Q: The target is the DNA-binding protein KGY66_03395 from a Thermoplasmatota archaeon: MADEDELEELKKKKMQELKEKQGSEEVQEEAKQQMEAQKKAMLRKVMTPDARERLGRVRMARPQLAEQIESQIIALAQRGGTEGKIDDETLKKLLKKLSGQKKEINIKRR

The starting binder is a nanobody, numbered sequentially along its chain: DVQLQESGGGLVQAGGSLRLSCAASGSISDFLIVGWWRQAPGKEREFVARIIVEANIKLADSVKGRFTISIDSAENTLALQMNRLKPEDTAVYYCFAYFGVDYWGQGTQVTVSS

In silico complex, binder last:
């Protein structure tokens, strides 16, 4: 009698833990998808097609550099005064400046 | 820590000129963005001019043809040449730089009298 009640309580606890875990994973996945869609939409607004094509090639070869560049482009776009799109020439110069860095940091002299 | 220091502000009559300078504790050319924003009393800070990666220059429509932004390599400074100044250009002018985080100067007052 006590064993049956204890088993039922364990089952309820286990079921609740699985339900909470599954729900948390679904929320996280949906949030990821929304963030990726927002990032993609932002890059289309602030980059020319030629620049996006180059970034795609960078993503194939060096995905971590591509993520770093995308974050910087979004940061640049969120600041005022960045009207117009980042063109391919500007992207090349950003890539050159950032590809020599192993660390995400401020100016080296300080 | 990067420090930015503006100079060159002051009082000038309408139609006159001023040249603002911004000195950085490091090399100006190492930033991804350098530029100038301004804030008039009671208004939000607004864009004036900037340079992305030493090449991509943009100016606000309200100052095109009157202001010029440049990097002075010999002095290691960011400059803003302001010509044909108008009373509506009166503001505190802030130097701005970006490399991963934002850096702002303390500002220099520009006052244009009629």
């Amino acid at each position: 009698m006590a064993d049956e009640d204890e088993l039922e309580e364990l089952k309820k606890k286990k079921m609740q833990e699985l339900k909470e875990k599954q729900g948390s994973e679904e929320v996280q996945e949906e949030a990821k998808q929304q963030m990726e869609a927002q990032k993609k939409a932002m890059l289309r607004k602030v980059m020319t097609p030629d620049a996006r094509e180059r970034l795609g090639r960078v993503r194939m070869a060096r995905p971590q550099l591509a993520e770093q560049i995308e974050s910087q482009i979004i940061a640049l776009a969120q600041r005022g005064g960045t009207e117009g799109k980042i063109d391919d020439e500007t992207l090349k110069k950003l890539l050159k400046k950032l590809s020599g860095q192993k660390k995400e940091i401020n100016i080296k002299r300080r | 820590d990067v420090q930015l220091q503006e100079s060159g502000g002051g009082l000038v009559q309408a139609g006159g000129s001023l040249r603002l300078s911004c000195a950085a504790s490091g090399s100006i050319s190492d930033f991804l963005i350098v530029g100038w924003w301004r804030q008039a009393p009671g208004k939000e800070r607004e864009f004036v001019a900037r340079i992305i990666v030493e090449a991509n220059i943009k100016l606000a429509d309200s100052v095109k043809g009157r202001f010029t932004i440049s990097i002075d390599s010999a002095e290691n400074t960011l400059a803003l040449q302001m010509n044909r100044l108008k009373p509506e250009d009166t503001a505190v002018y802030y130097c701005f730089a970006y490399f991963g985080v934002d850096y702002w100067g303390q500002g220099t007052q520009v006052t244009v009298s009629s």

A: All structures and binding outcomes here are computed, and none has been measured experimentally.

Q: After changing the binder's isoleucine 33 to glutamate, does it bind more or less avidly?

A: More avidly, the predictions suggest. In CDR1, Glu33 keeps isoleucine's contact with the target's Leu76 and adds a salt bridge to Arg79, a likely source of the gain. The binder's Glu54 also pairs with the target's Lys97, and Trp37 and Ile52 gain contacts while Phe47 and Ala55 lose theirs. This becomes the best design so far.

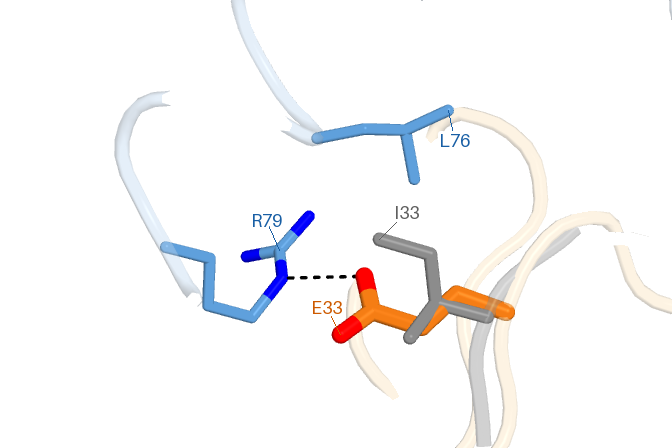
Isoleucine 33 to glutamate near Leu76 and Arg79, with the old side chain gray, the new one orange and target residues blue. Each close-up shows one of several predicted models, with close polar atoms joined by dashes; the text goes by what most predictions agree on, which may be fewer bonds.

Q: What is the predicted binding consequence of leucine 32 to asparagine?

A: A steep decline. Leu32 in CDR1 rests against the target's Gln72, Leu94 and Lys97, whereas the mutant cannot be placed reliably on the target. A polar amide is probably a poor replacement in this greasy contact, so leucine stays.

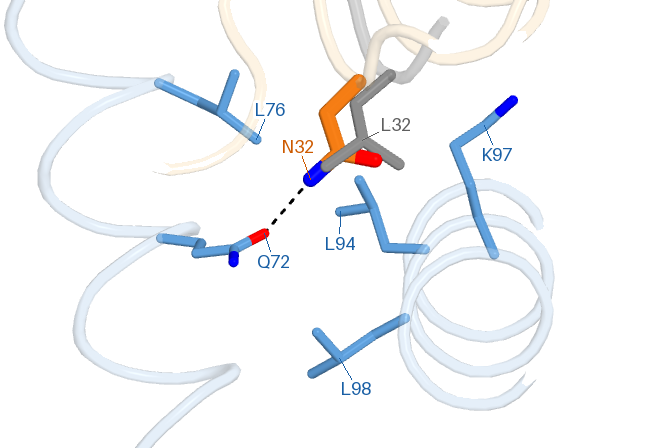
Leucine 32 to asparagine, with the target's Gln72, Leu76, Leu94, Lys97 and Leu98.

Q: Is tyrosine 98 to valine likely to harm binding?

A: Yes, it is predicted to be very harmful. Tyr98 in CDR3 hydrogen-bonds to the target's Gln72 and lies against Leu76 and Arg79. Short, nonpolar valine offers neither that reach nor that bond, which may be why no dependable binding arrangement emerges. Tyrosine is kept.

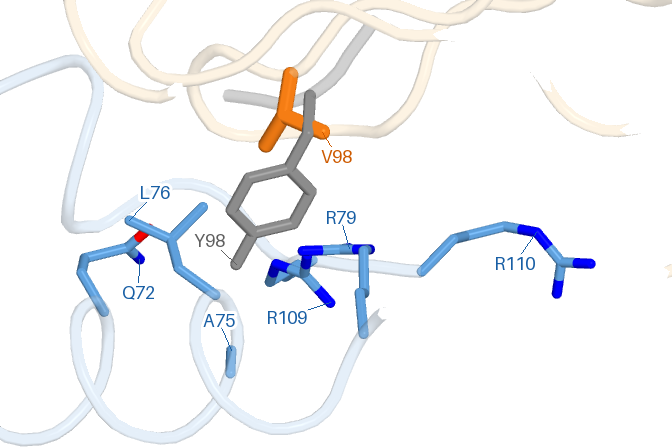
Tyrosine 98 to valine, with target residues including Gln72, Ala75, Leu76 and Arg79.

Q: With arginine 50 to glutamate and glycine 100 to asparagine together, is binding tighter or looser?

A: Much looser, by prediction. Arg50 in CDR2 hydrogen-bonds to the backbone of the target's Leu76, while Glu50 only grazes Thr82. Asn100 in CDR3 gains a hydrogen bond to the target's Gln72, but the binder's Lys58 loses its bond to Gly80. Glutamate cannot donate to a backbone carbonyl as arginine can, a plausible cause, though the pair does not separate the effects. Neither substitution is kept.

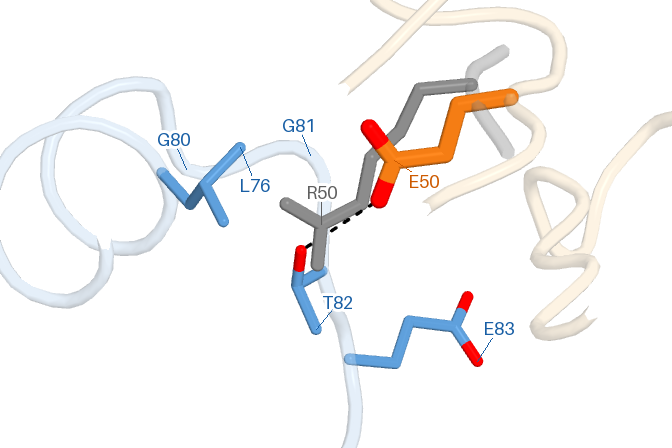
Arginine 50 to glutamate, with the target's Leu76 and Gly80 through Glu83.

Q: What is expected for binding from valine 53 to alanine?

A: Improvement. Val53 in CDR2 touches the target's Lys93, Leu94 and Lys97, and alanine keeps only Lys93 and Leu94. However, the binder's Ile52 now reaches Leu94 and the Phe31 backbone bonds to Lys97, although Lys58 lets go of Gly80. A smaller side chain may let its neighbors settle closer. Ala53 joins Glu33 in the best design so far.

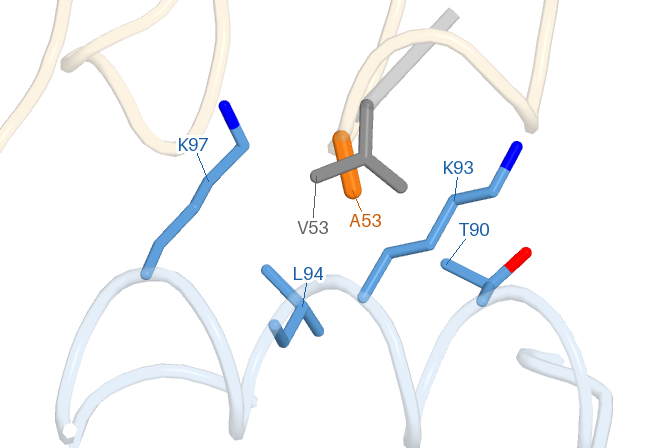
Valine 53 to alanine, with the target's Thr90, Lys93, Leu94 and Lys97.

Q: Would phenylalanine 31 to serine hurt binding?

A: Yes, it is predicted to. This CDR1 position bonds to the target's Lys97 through its backbone, which serine preserves. Farther away, the binder's Phe96 and Phe99 lose contact with Arg79 and Leu98, while Phe47 gains Gly80. The ring may support the binder's loops, but its own contacts don't explain the result. Phe31 stays.

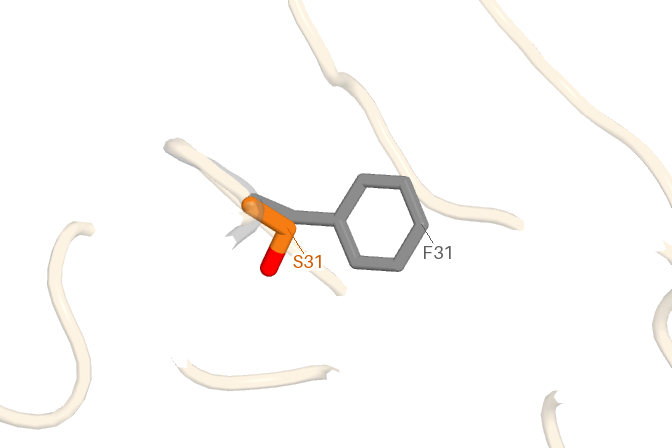
Phenylalanine 31 to serine, with no target residue near enough to be drawn.

Q: After glutamate 33 to lysine, is binding more or less avid?

A: Far less avid in the model. Lysine still touches the target's Leu76, but the salt bridge to Arg79 disappears, as do contacts made by the binder's Phe31, Ala53 and Phe96. A positive charge beside Arg79 is probably repelled. The mutant is dropped.

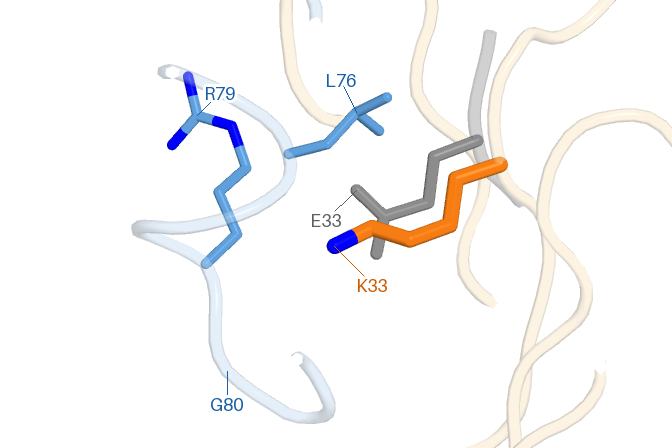
Glutamate 33 to lysine, with the target's Leu76, Arg79 and Gly80.

Q: How would you sum up the predicted effect of tyrosine 98 to histidine?

A: A decline. Histidine keeps the hydrogen bond to the target's Gln72 but loses tyrosine's packing against Gln72, Ala75, Leu76 and Arg79. Together with the valine mutant, this suggests that the bond alone is not enough and the larger ring matters. Tyr98 remains.

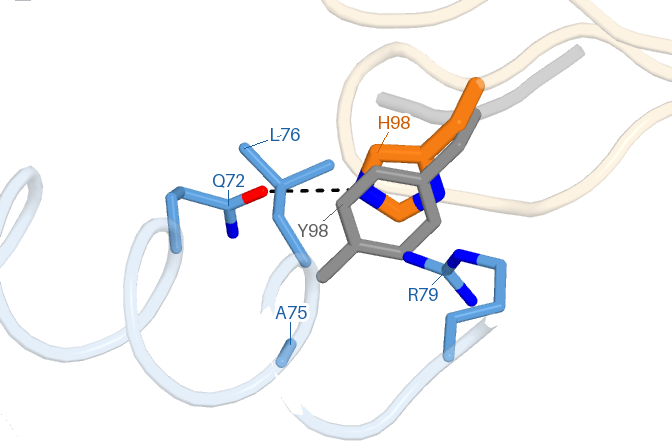
Tyrosine 98 to histidine, with the target's Gln72, Ala75, Leu76 and Arg79.

Q: Is alanine 53 to serine, combined with aspartate 102 to glutamate, likely to be harmful?

A: Yes, severely so in the prediction, which finds no trustworthy placement for the mutant. Beforehand, Ala53 touches the target's Lys93 and Leu94, and Asp102 in CDR3 forms a salt bridge with Arg79. A hydroxyl may suit the nonpolar contact poorly, or the longer acid may misalign the bridge. Either could be responsible, and both are discarded.

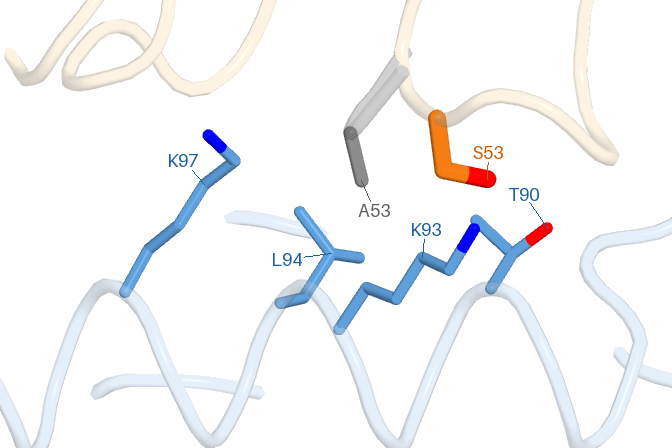
Alanine 53 to serine, laid onto the earlier design's pose, with the target's Thr90, Lys93, Leu94 and Lys97.

Q: Do arginine 50 to histidine and alanine 53 to tyrosine together strengthen or weaken binding?

A: They are predicted to weaken it greatly, and the mutant's position on the target is uncertain. In the best design so far, Arg50 bonds to the target's Gly80 backbone and Ala53 sits against Lys93 and Leu94. Histidine may be too short, or tyrosine too bulky, but neither is tested alone. Neither is carried forward.

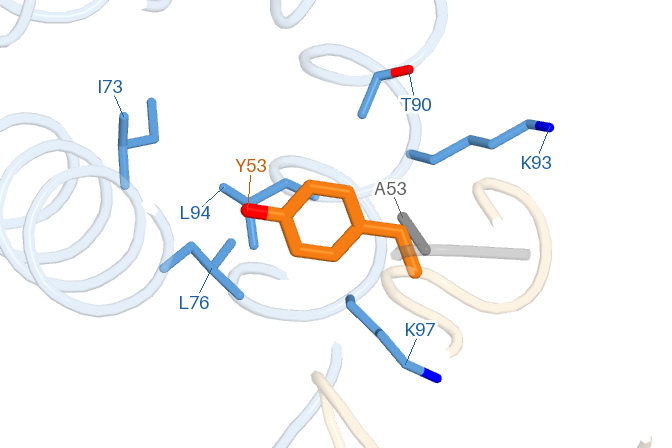
Alanine 53 to tyrosine, with target residues including Thr90, Lys93, Leu94 and Lys97.

Q: What is the forecast for binding with glutamate 33 to methionine?

A: Improvement. Methionine keeps the contact with the target's Leu76 while giving up the Arg79 salt bridge, and the binder's Ala53 slips off Lys93. The bridge is therefore dispensable, though the contacts don't explain the gain. Perhaps a flexible, uncharged chain fits beside Leu76 better than branched isoleucine, without the cost of burying a charge. Met33 enters the best design so far.

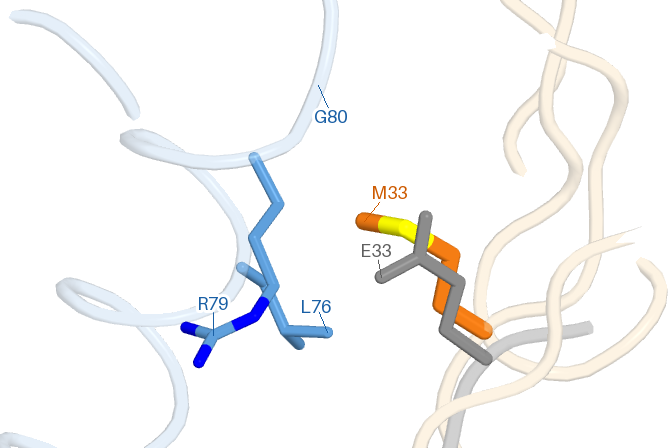
Glutamate 33 to methionine, with the target's Leu76, Arg79 and Gly80.

Q: Is serine 29 to aspartate likely to damage binding?

A: No, it is predicted to be neutral. Either residue at this CDR1 position bonds to the target's Lys97 through the backbone, so the side chain probably matters little. The binder's Ala53 regains Lys93 without evident benefit, and Ser29 stays.

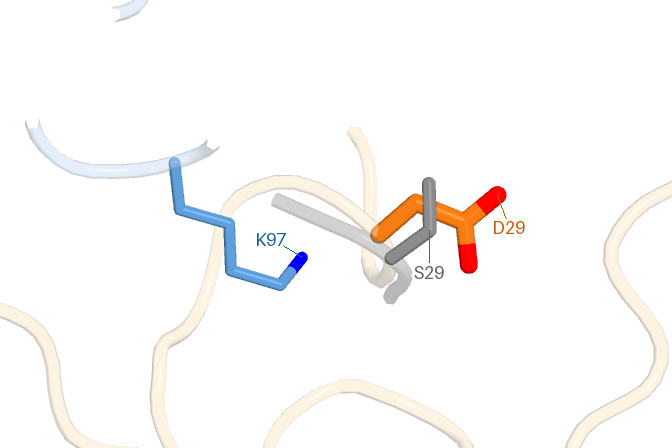
Serine 29 to aspartate, with the target's Lys97.

Q: After alanine 55 to tyrosine and lysine 58 to aspartate, does the binder hold on more or less avidly?

A: More avidly, according to the model. Both lie in CDR2. Where Ala55 only brushes the target's Thr90 and Lys93, tyrosine lies against them and Glu89. Lys58 rests against the target's Glu83 and Gly84, while aspartate also touches Gly81 and hydrogen-bonds to the backbone of Thr82, Glu83 and Gly84. The binder's Arg50 and Asn56 add bonds to Gly84 and Thr90.

A carboxylate suits a loop's exposed backbone amides, which may outweigh the like charge of nearby Glu83. The credit cannot be divided, and both substitutions enter the best design so far.

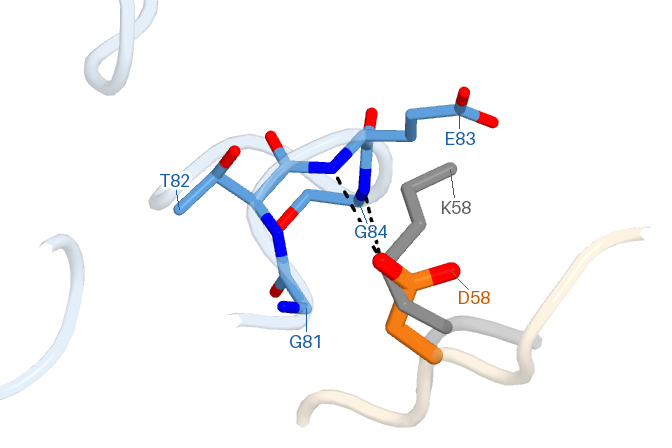
Lysine 58 to aspartate, with the target's Gly81, Thr82, Glu83 and Gly84.

Q: What binding consequence is predicted for tyrosine 103 to glutamate?

A: Essentially none. Neither side chain at this CDR3 position makes lasting contact with the target, so there seems little to gain or lose. Tyrosine is retained.

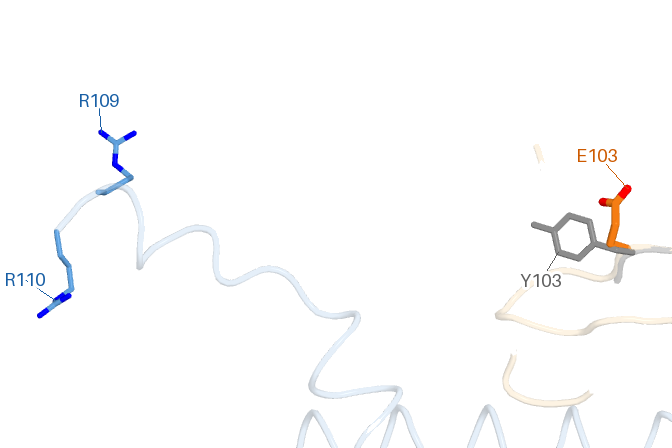
Tyrosine 103 to glutamate, with the target's Arg109 and Arg110.

Q: Would tyrosine 103 to aspartate be harmful?

A: No, it is expected to be neutral. The shorter acid also finds no steady partner on the target, and the best design so far is unchanged.

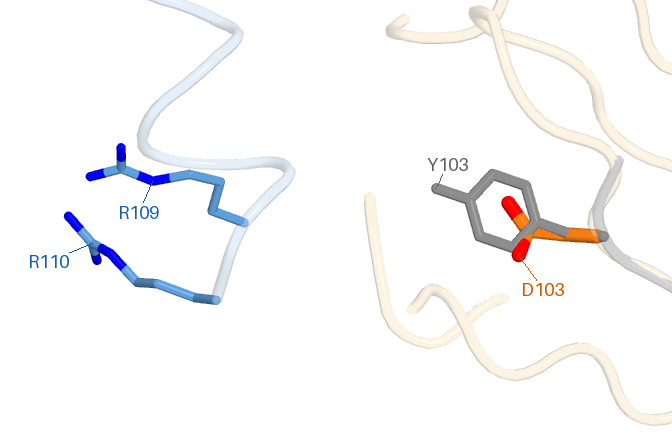
Tyrosine 103 to aspartate, with the target's Arg109 and Arg110.

Q: Does aspartate 30 to leucine make binding more or less avid?

A: Apparently neither, as predicted binding looks unchanged. Asp30 in CDR1 skims the target's Lys97 and Lys102, and leucine skims Lys97 and Gln101. The binder's Trp37 loses contact with Arg79 at no clear cost. Position 30 seems too peripheral for its chemistry to count, and aspartate stays.

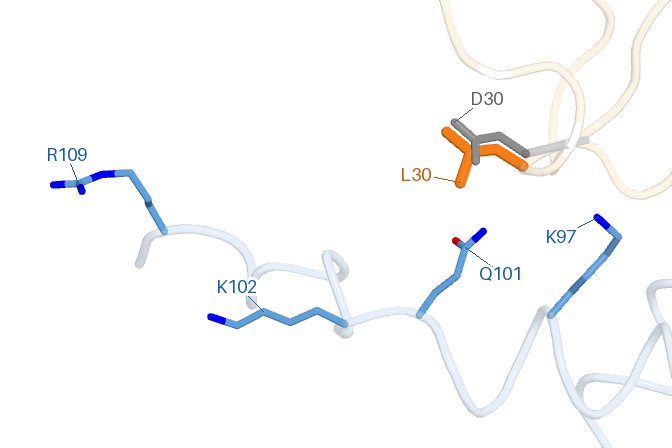
Aspartate 30 to leucine, with the target's Lys97, Gln101, Lys102 and Arg109.

Q: Briefly, what is the modelled effect of glycine 100 to aspartate?

A: Next to none. Aspartate turns a glancing contact with the target's Gln72 into a hydrogen bond, as asparagine does here. That bond may do little more than replace bonds to water. Gly100 is kept.

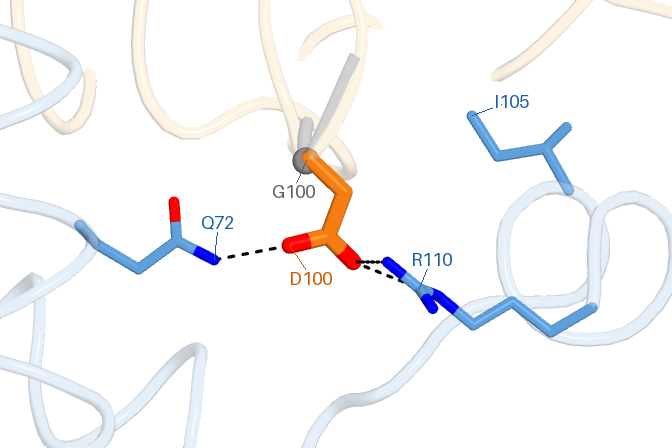
Glycine 100 to aspartate, with the target's Gln72, Ile105 and Arg110.

Q: Are arginine 50 to asparagine and asparagine 56 to tyrosine together likely to harm binding?

A: Yes, they are predicted to. Arg50 bonds to the target's backbone at Gly81 and Gly84, and Asn56 in CDR2 bonds to Thr90 and the Lys85 backbone. Their replacements make only fleeting contact, and the binder's Asp58 and Phe31 lose bonds to Gly84 and Lys97. The hydrogen-bond network along the target's loop appears to loosen, though neither substitution can be singled out. Both are dropped.

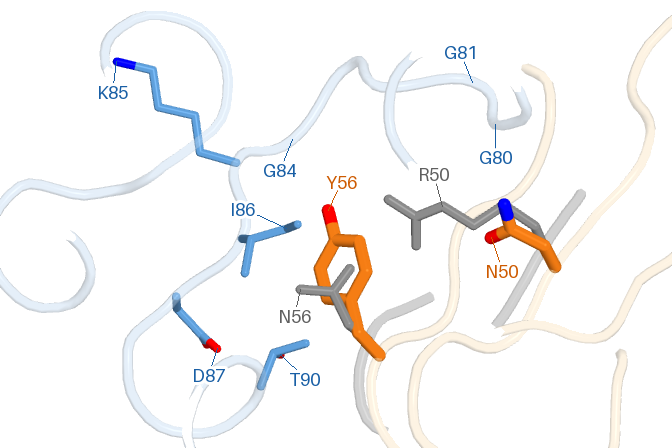
Asparagine 56 to tyrosine and arginine 50 to asparagine, with target residues including Gly80, Gly81, Gly84, Lys85 and Thr90.

Q: Which design is best overall?

A: The one carrying isoleucine 33 to methionine, valine 53 to alanine, alanine 55 to tyrosine and lysine 58 to aspartate. Its interface is modelled with confidence, and it is predicted to bind far better than the starting nanobody.

Its sequence is: DVQLQESGGGLVQAGGSLRLSCAASGSISDFLMVGWWRQAPGKEREFVARIIAEYNIDLADSVKGRFTISIDSAENTLALQMNRLKPEDTAVYYCFAYFGVDYWGQGTQVTVSS

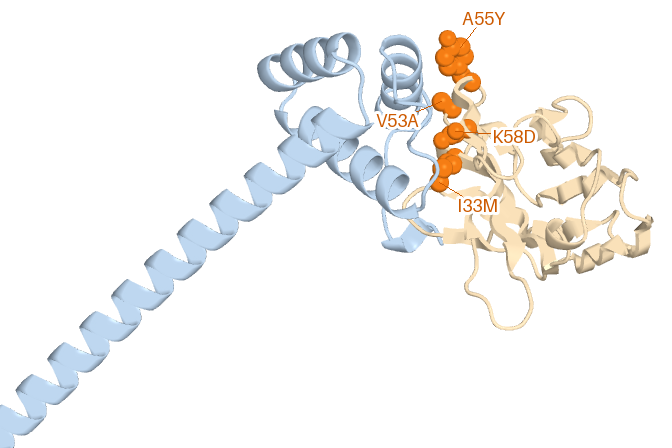
The whole final complex, with the target pale blue, the binder pale orange and the side chains that differ from the start as orange spheres.

Q: What does this target want from a binder?

A: On the target's helices, the predictions favor nonpolar contact: the binder's Leu32 against Leu94 and Lys97, flexible Met33 against Leu76 and Arg79, and a small alanine at 53 beside Lys93 and Leu94. Tyr98 supplies both a broad ring and a hydrogen bond to the target's Gln72, while Asp102 pairs with Arg79 and Glu54 with Lys97.

Along the target's loop from Gly81 to Lys85, they favor side chains that hydrogen-bond to backbone, namely the binder's Arg50, Asn56 and Asp58, with Tyr55 covering the adjoining helix. The evidence for these comes from paired substitutions.

Binder positions 29, 30, 100 and 103 look indifferent to the substitutions tried. The predictions argue against a positive charge at 33, a small polar residue at 31 or 32, and a smaller side chain at 98. They also caution against replacing Arg50, since every mutant that does so fares worse, though always alongside another substitution.